# Shaping a minibinder against a Bacteroidota transcriptional accessory protein

The target is a transcriptional accessory protein from Bacteroidota, or possibly one domain of it. Its binding site is a β-sheet with an open edge, a partly hydrophobic face and flanking loops.

Target sequence: MSNTKQEGAERKMQLDLSAEVAAGTYSNLVVISHSISEFVLDFARIMPGVDSPRVVSRVIMTPDHAKRLLLALTENVRRYEYLHGEIDLHEDVANPEIPFVGDTRNEA

Starting 85-residue binder: SPEEAVAGFSEEEIEEILEEYKGLVEALAKIFRSRLEFFPEGDDVNITIVSTPLVSKSFLRVIAHRVKKEVKKEYPNRKISYEVV

Co-folded model of the target and the binder:
């Protein structure tokens, strides 16, 4: 096995992380869509009472890679929960900012 | 089903939700339109909204239902489905 850091155009495994990307971006809403050829992940940021929620990042991937991401993320979350306890999603609790409207019982 | 998304709400309740989350309604509409323009005509467009603690799933479903209905008027020949998870 030769070294993977070859000079020239054939070094395809070189990964660069610009300072802009390294800072990261907060997202609290994700919209996923697909067609036969591609998955699109839109990472958005919203704030309560927000005038202008925004998509802060759009990532496009093949169905194969999207499935690999699903499996990897599932395993990562499982390990997190093993170490730190179950993640409580709280999403079944009605948002107190809005008057209750037909959501008196938690979702089963 | 989209009909189930609003089944537990009166029209007055629906309008209250849409007004309270007006910015999100507008943002999701832009996202739906953008996805229809991105994917080839003739392809089904399947959209999944990942829930957030900032808005209940039931409210997200109401919002997404209205957005799909409005966007469908603009793209009557496109097949659009959505779900909230």
């Amino acid at each position: 096995m030769s070294n993977t850091k070859q000079e020239g155009a054939e070094r395809k495994m070189q990964l660069d992380l610009s300072a802009e990307v390294a800072a990261g971006t907060y997202s609290n809403l994700v919209v996923i869509s697909h067609s036969i050829s591609e998955f699109v992940l839109d990472f958005a940021r919203i704030m309560p009472g927000v005038d202008s929620p925004r998509v802060v990042s759009r990532v496009i991937m093949t169905p194969d890679h999207a499935k690999r991401l699903l499996l990897a993320l599932t395993e990562n979350v499982r390990r997190y929960e093993y170490l730190h306890g179950e993640i409580d999603l709280h999403e079944d609790v009605a948002n107190p900012e809005i008057p209750f409207v037909g959501d008196t019982r938690n979702e089963a | 089903s989209p009909e189930e998304a609003v089944a537990g709400f009166s029209e007055e309740e629906i309008e209250e939700i849409l007004e309270e989350y007006k910015g999100l309604v507008e943002a999701l509409a832009k996202i739906f339109r953008s996805r229809l323009e991105f994917f080839p005509e003739g392809d089904d467009v399947n959209i999944t909204i990942v829930s957030t603690p900032l808005v209940s799933k039931s409210f997200l479903r109401v919002i997404a239902h209205r957005v799909k209905k409005e966007v469908k008027k603009e793209y009557p020949n496109r097949k659009i489905s959505y779900e909230v998870v």

The binder's first strand pairs with target Val30, Ile32 and His34, while its second helix lies across the sheet. All structures and outcomes are computed rather than measured, and each effect reflects how a prediction model rates the interface.

Each mutant is made from, and compared with, the working design, the best one so far. Residues belong to the binder unless marked as the target's.

## 1. Asn46→Ile/Ser51→Lys/Lys57→Tyr

This mutant scores far below the starting design. It has no reliable modelled pose, so only the old contacts offer clues. Asn46 hydrogen-bonds to target His34, while Ser51 and Lys57 engage target Glu91 through a hydrogen bond and a salt bridge. Disturbing these polar pairings may contribute to the loss.

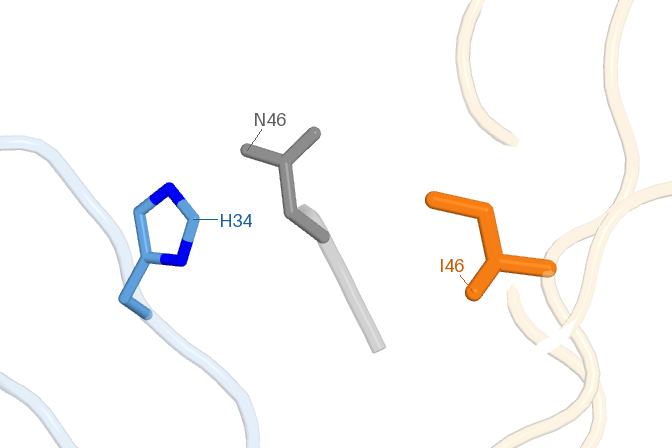
Asn46→Ile, overlaid on the earlier pose beside target His34, with the old side chain gray, the new one orange and the target blue. Each close-up shows one of several predicted models, with close polar atoms joined by dashes; the text counts only contacts that most of the models share.

## 2. Lys22→Pro/Arg35→His/Lys68→Leu

Predicted affinity rises sharply, and this mutant becomes the working design. In helix 2, Arg35 forms a salt bridge with target Asp42 but lies near the positive target Arg58. In a shifted pose, His35 hydrogen-bonds to target Ser33 and Asp42 and rests against target Val31 and Val40. A largely neutral ring plausibly satisfies this mixed patch without the repulsion. Pro22 only grazes target Asp51 and Leu68 has no stable contact, though either may contribute.

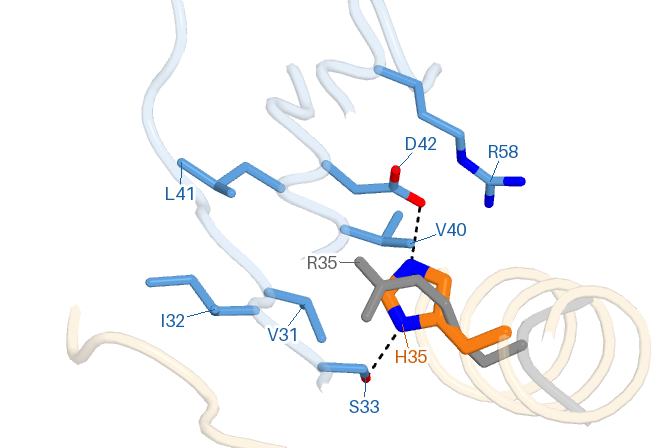
Arg35→His among target Val31, Ser33, Val40, Asp42 and Arg58.

## 3. Pro22→Lys/His35→Tyr/Asn46→Tyr

The prediction is essentially unchanged, so the working design stays. Tyr35 keeps histidine's packing partners and its bond to target Asp42, but not the bond to target Ser33. Tyr46 preserves backbone pairing with target His34, and Lys22 has no lasting contact. The pose shifts, separating Ile31 from target Val31.

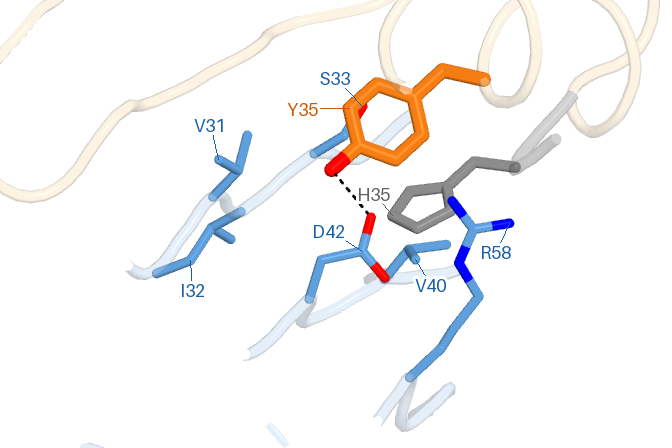
His35→Tyr among target Val31, Ser33, Val40, Asp42 and Arg58.

## 4. Glu26→Pro/Phe32→His/Pro53→Met

This combination comes out behind in the prediction. Glu26 and Phe32, in helix 2, lose only marginal contacts, and loop position 53 has no steady partner before or after. The contacts explain little, although proline may disrupt the helix.

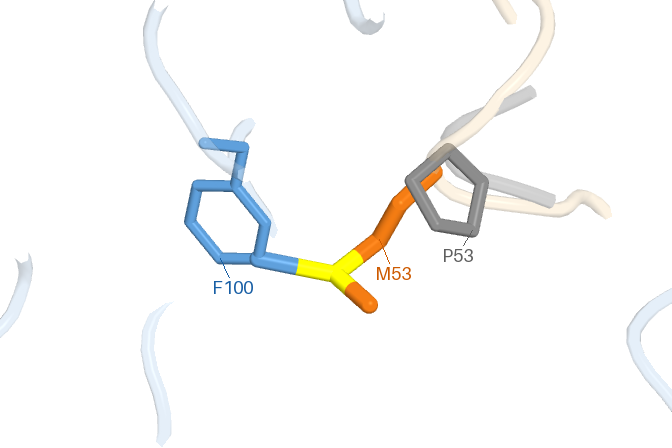
Pro53→Met, shown with target Phe100.

## 5. Glu13→Gln/Ile49→Tyr/Ser56→Val

Predicted affinity falls steeply. In the pairing strand, Tyr49 meets target Val31 as isoleucine does, but the pose shifts, perhaps to accommodate the larger ring. Position 13 remains off the interface, and loop position 56 loses a faint contact with target Asn95.

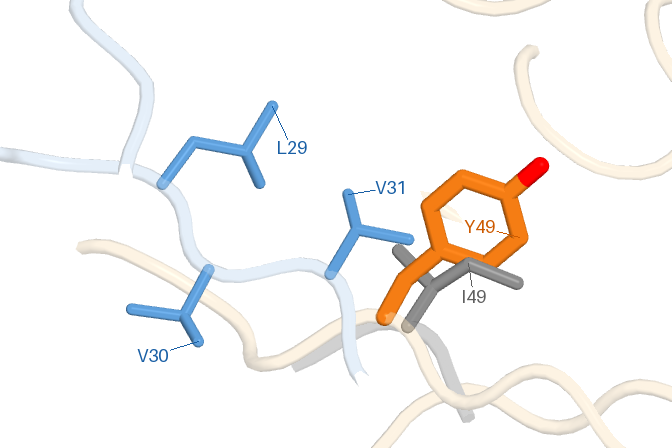
Ile49→Tyr beside target Leu29, Val30 and Val31.

## 6. Phe9→Trp/Glu20→Arg

The mutant scores about level with the working design and is not kept. Neither original residue steadily contacts the target, whereas Trp9 leans on target Arg105 and Arg20 brushes target Glu97. Extra contacts at the periphery need not improve a design.

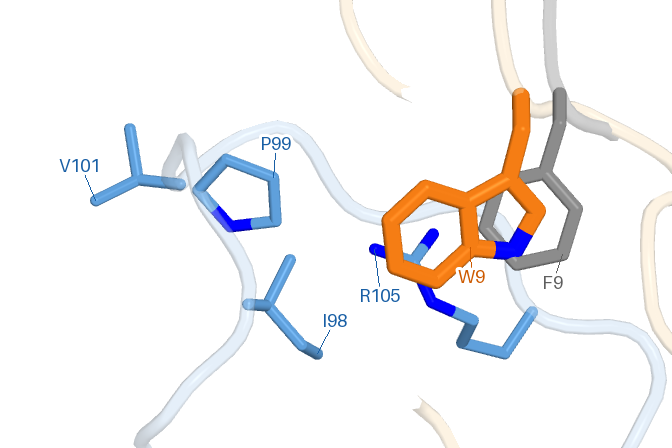
Phe9→Trp with target Ile98, Pro99, Val101 and Arg105.

## 7. Pro22→Lys/Asn46→Tyr

Predicted affinity holds steady, and the working design is retained. The pose shifts and Lys22 loses proline's light touch on target Asp51. Tyr46 gives up a side-chain hydrogen bond to target His34 but keeps the backbone pairing. Mutant 3 differs from this one only by Tyr35, so tyrosine and histidine appear comparable there.

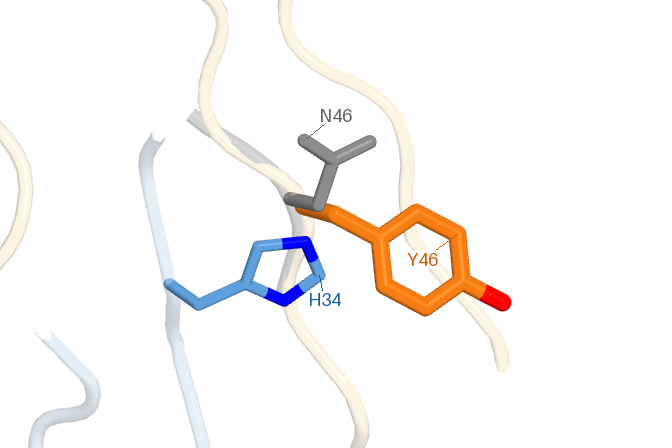
Asn46→Tyr beside target His34.

## 8. Glu13→Asp/Phe39→Asn/Ile49→Val

These edits leave the mutant far behind in the prediction. Phe39, in the loop after helix 2, covers target Ser33, His34, Ser35, Glu38 and Val40. Asn39 reaches only target Ser35, hydrogen-bonding to it while Asp43 loses its hold there. Lost aromatic coverage is the likely cause, since Val49 still meets target Val31 and Asp13 stays off the interface.

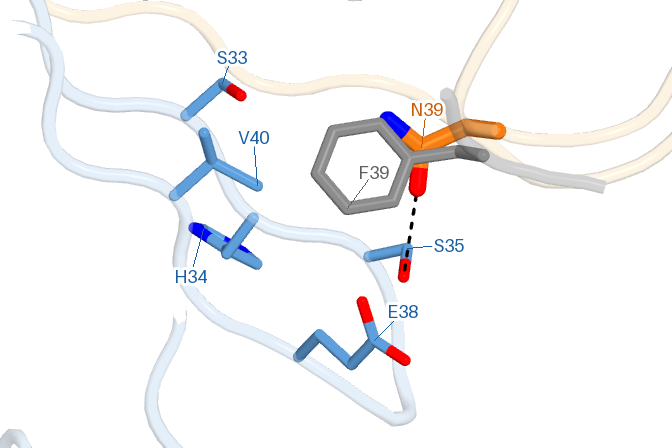
Phe39→Asn against target Ser33, His34, Ser35, Glu38 and Val40.

## 9. Ile17→Tyr/Glu26→Gln/Leu54→Ala

This mutant scores below the working design. Loop residue Leu54 nestles against target Asn28, Ile46 and Pro48, a patch that alanine scarcely reaches in the shifted pose. Lost hydrophobic packing may explain the drop, as neither Tyr17 nor Gln26 holds a target contact.

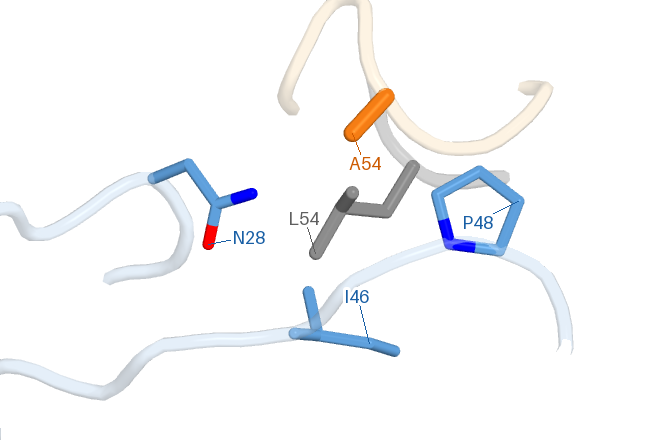
Leu54→Ala near target Asn28, Ile46 and Pro48, with the old binder overlaid on the new pose.

## 10. Phe32→Trp/Thr52→Leu/Pro53→Leu

A large fall in predicted affinity follows. Thr52 hydrogen-bonds to the backbone of target Asn28, whereas Leu52 lies against target Asn28 and Val30 with no hydroxyl to offer. Losing that bond, and the neighbouring proline's rigidity, may loosen the loop. Trp32 still only skims target Val31.

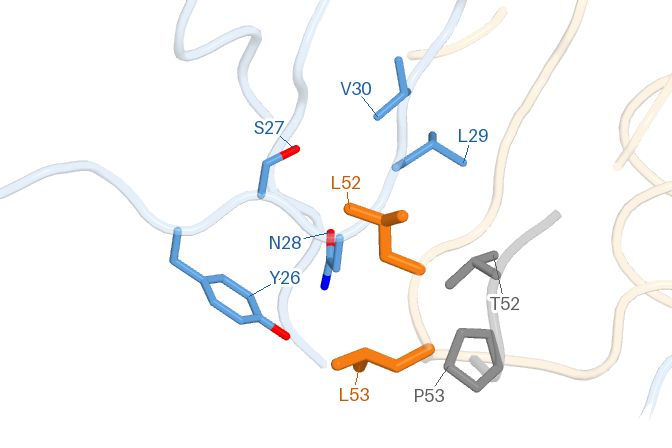
Thr52→Leu/Pro53→Leu along the target segment from Tyr26 to Val30.

## 11. Phe39→Ala/Asp44→Gly/Val50→Thr

The result scores far below the working design. No dependable pose emerges, so the new contacts are unknown. Alanine removes the broad Phe39 ring, glycine adds loop flexibility, and threonine adds polarity where Val50 meets target Val30. Any of these could contribute.

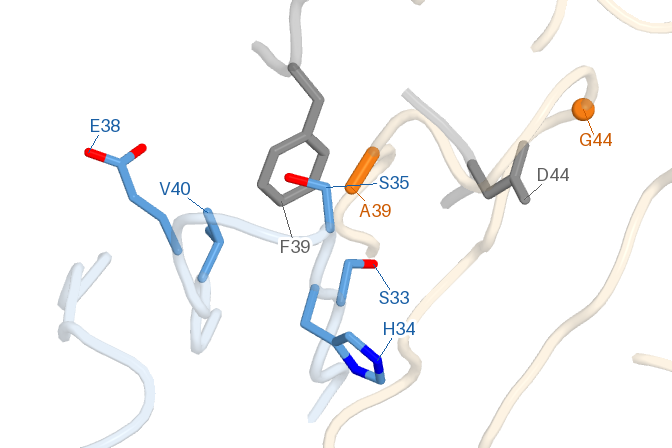
Phe39→Ala/Asp44→Gly, overlaid on the earlier pose near target Ser33, His34, Ser35, Glu38 and Val40.

## 12. Ala27→Leu/Glu83→Asp

This pair comes out ahead in the prediction, and both edits join the working design. In helix 2, Ala27 contacts target Pro53, and the longer leucine also reaches target Arg54. The pose shifts, and both Asp83, in strand 2, and Arg61 settle against target Phe100, while Asn46 loses its side-chain bond to target His34. Broader packing probably helps, but neither edit is tested alone.

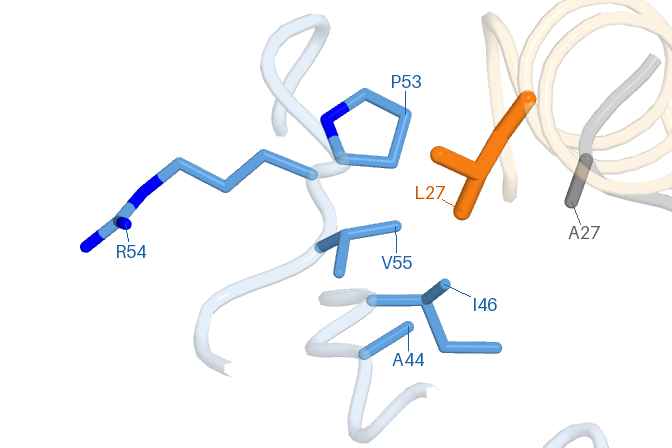
Ala27→Leu among target Ala44, Ile46, Pro53, Arg54 and Val55.

## 13. Glu4→Lys/Ile47→Gln

Predicted affinity falls relative to the new working design. Ile47, in the pairing strand, makes only glancing contacts, whereas Gln47 hydrogen-bonds to target Ser33. That bond may not repay the cost of removing an amide from water. Lys4 has no stable partner, and elsewhere packing with target Pro48, Asp51 and Phe100 diminishes.

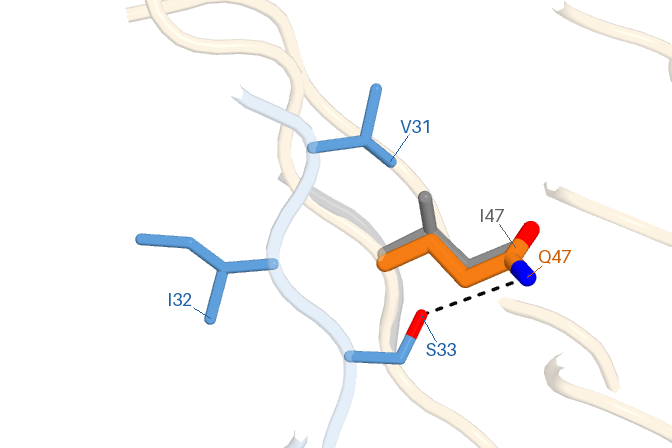
Ile47→Gln beside target Val31, Ile32 and Ser33.

## 14. Ser34→Thr/Ile49→Tyr

The mutant comes out far behind in the prediction. Thr34 keeps serine's hydrogen bond to target Arg58, and Tyr49 still meets target Val31, but Glu20 and Tyr21 lose packing along the target loop from Ile46 to Pro48. Together with mutant 5, this suggests that tyrosine fits poorly at position 49, although it is never isolated.

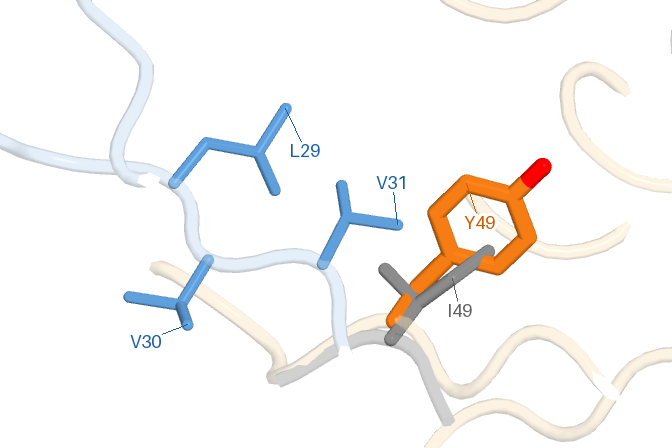
Ile49→Tyr with target Leu29, Val30 and Val31.

## 15. Phe38→Gln/Lys72→Asn

This mutant scores below the working design. Phe38, at the end of helix 2, lies over target Glu38, Val40 and Ile60. Glutamine exchanges that packing for a hydrogen bond to target Glu38, apparently a poor trade on a largely nonpolar patch. Position 72 remains marginal.

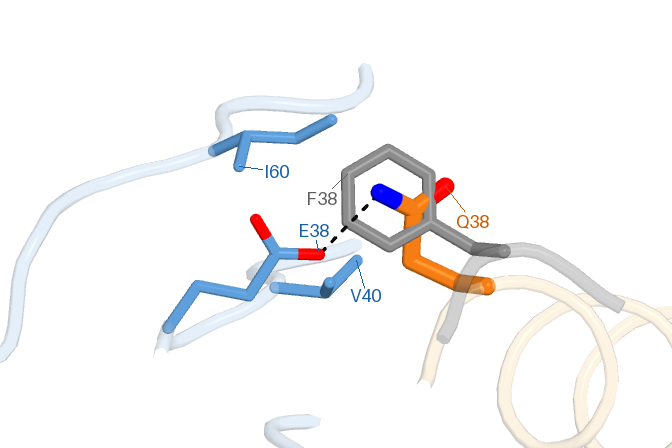
Phe38→Gln facing target Glu38, Val40 and Ile60.

## 16. Phe39→Ile/Arg61→Lys

Predicted affinity falls markedly. Ile39 retains only target Ser35 from phenylalanine's footprint, and Lys61, in helix 3, loses arginine's contact with target Phe100. The pose shifts, and Glu20 and Tyr21 lose target loop contacts. Hydrophobicity alone seems insufficient at position 39, though Lys61 may share the blame.

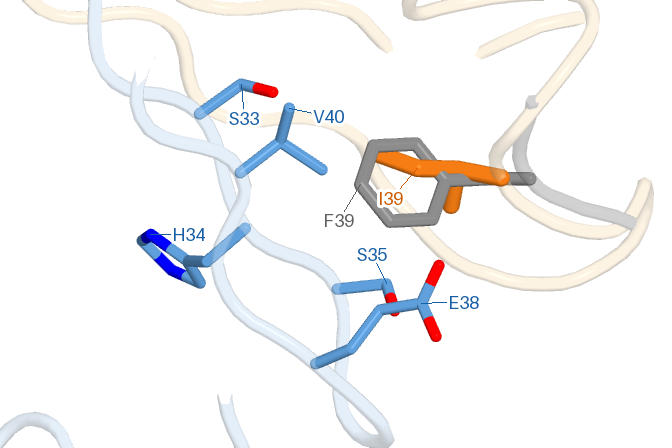
Phe39→Ile against target Ser33, His34, Ser35, Glu38 and Val40.

## 17. Ser56→Arg/Leu60→Tyr/Asp83→Trp

These edits come out behind in the prediction. Tyr60 makes fuller contact with target Leu29, but Trp83 loses target Phe100 and Arg56 finds no steady partner. As the pose shifts, Glu20 and Tyr21 also give up target loop contacts. The losses plausibly outweigh the gain.

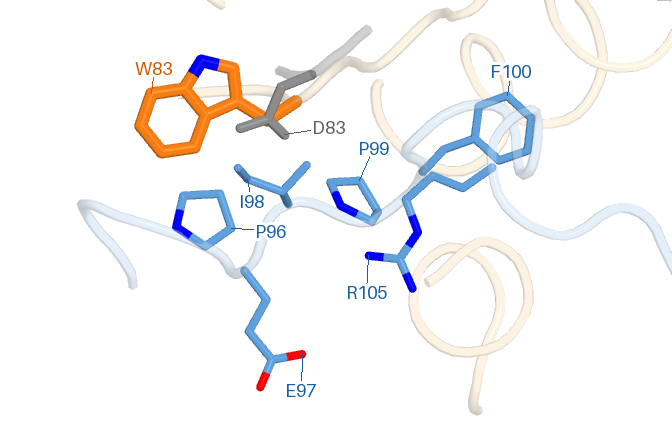
Asp83→Trp near the target loop from Pro96 to Phe100 and target Arg105.

## What this target wants from a binder

Mutant 12 is the best overall and scores far above the start. It carries Lys22→Pro/Ala27→Leu/Arg35→His/Lys68→Leu/Glu83→Asp, and its interface is predicted with confidence.

Final sequence: SPEEAVAGFSEEEIEEILEEYPGLVELLAKIFRSHLEFFPEGDDVNITIVSTPLVSKSFLRVIAHRVLKEVKKEYPNRKISYDVV

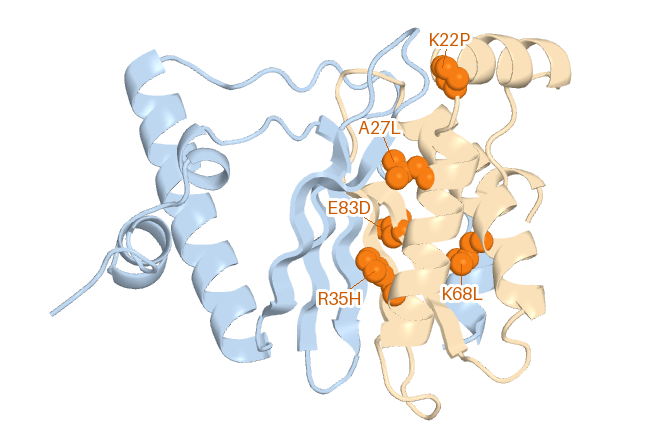
The final complex, with the target pale blue, the binder pale orange and side chains that differ from the start as orange spheres.

The predictions favor a binder that extends the target's sheet through backbone pairing at positions 46, 48 and 50 and covers its face with a helix. They favor a largely neutral, hydrogen-bonding ring at position 35, histidine or tyrosine, near target Asp42 and Arg58. Phenylalanines at 38 and 39 suit the surface around target Val40, and isoleucine at 49 suits target Val31. Around this core, the favored design has leucines at 27 and 54, a hydroxyl at 52, and Arg61 and Asp83 against target Phe100.

Because the edits come in groups, these preferences are inferences. The predictions argue against smaller, nonaromatic residues at 39, tyrosine at 49, proline within helix 2, and giving up a hydrophobic side chain at 38 or 47 for a new hydrogen bond.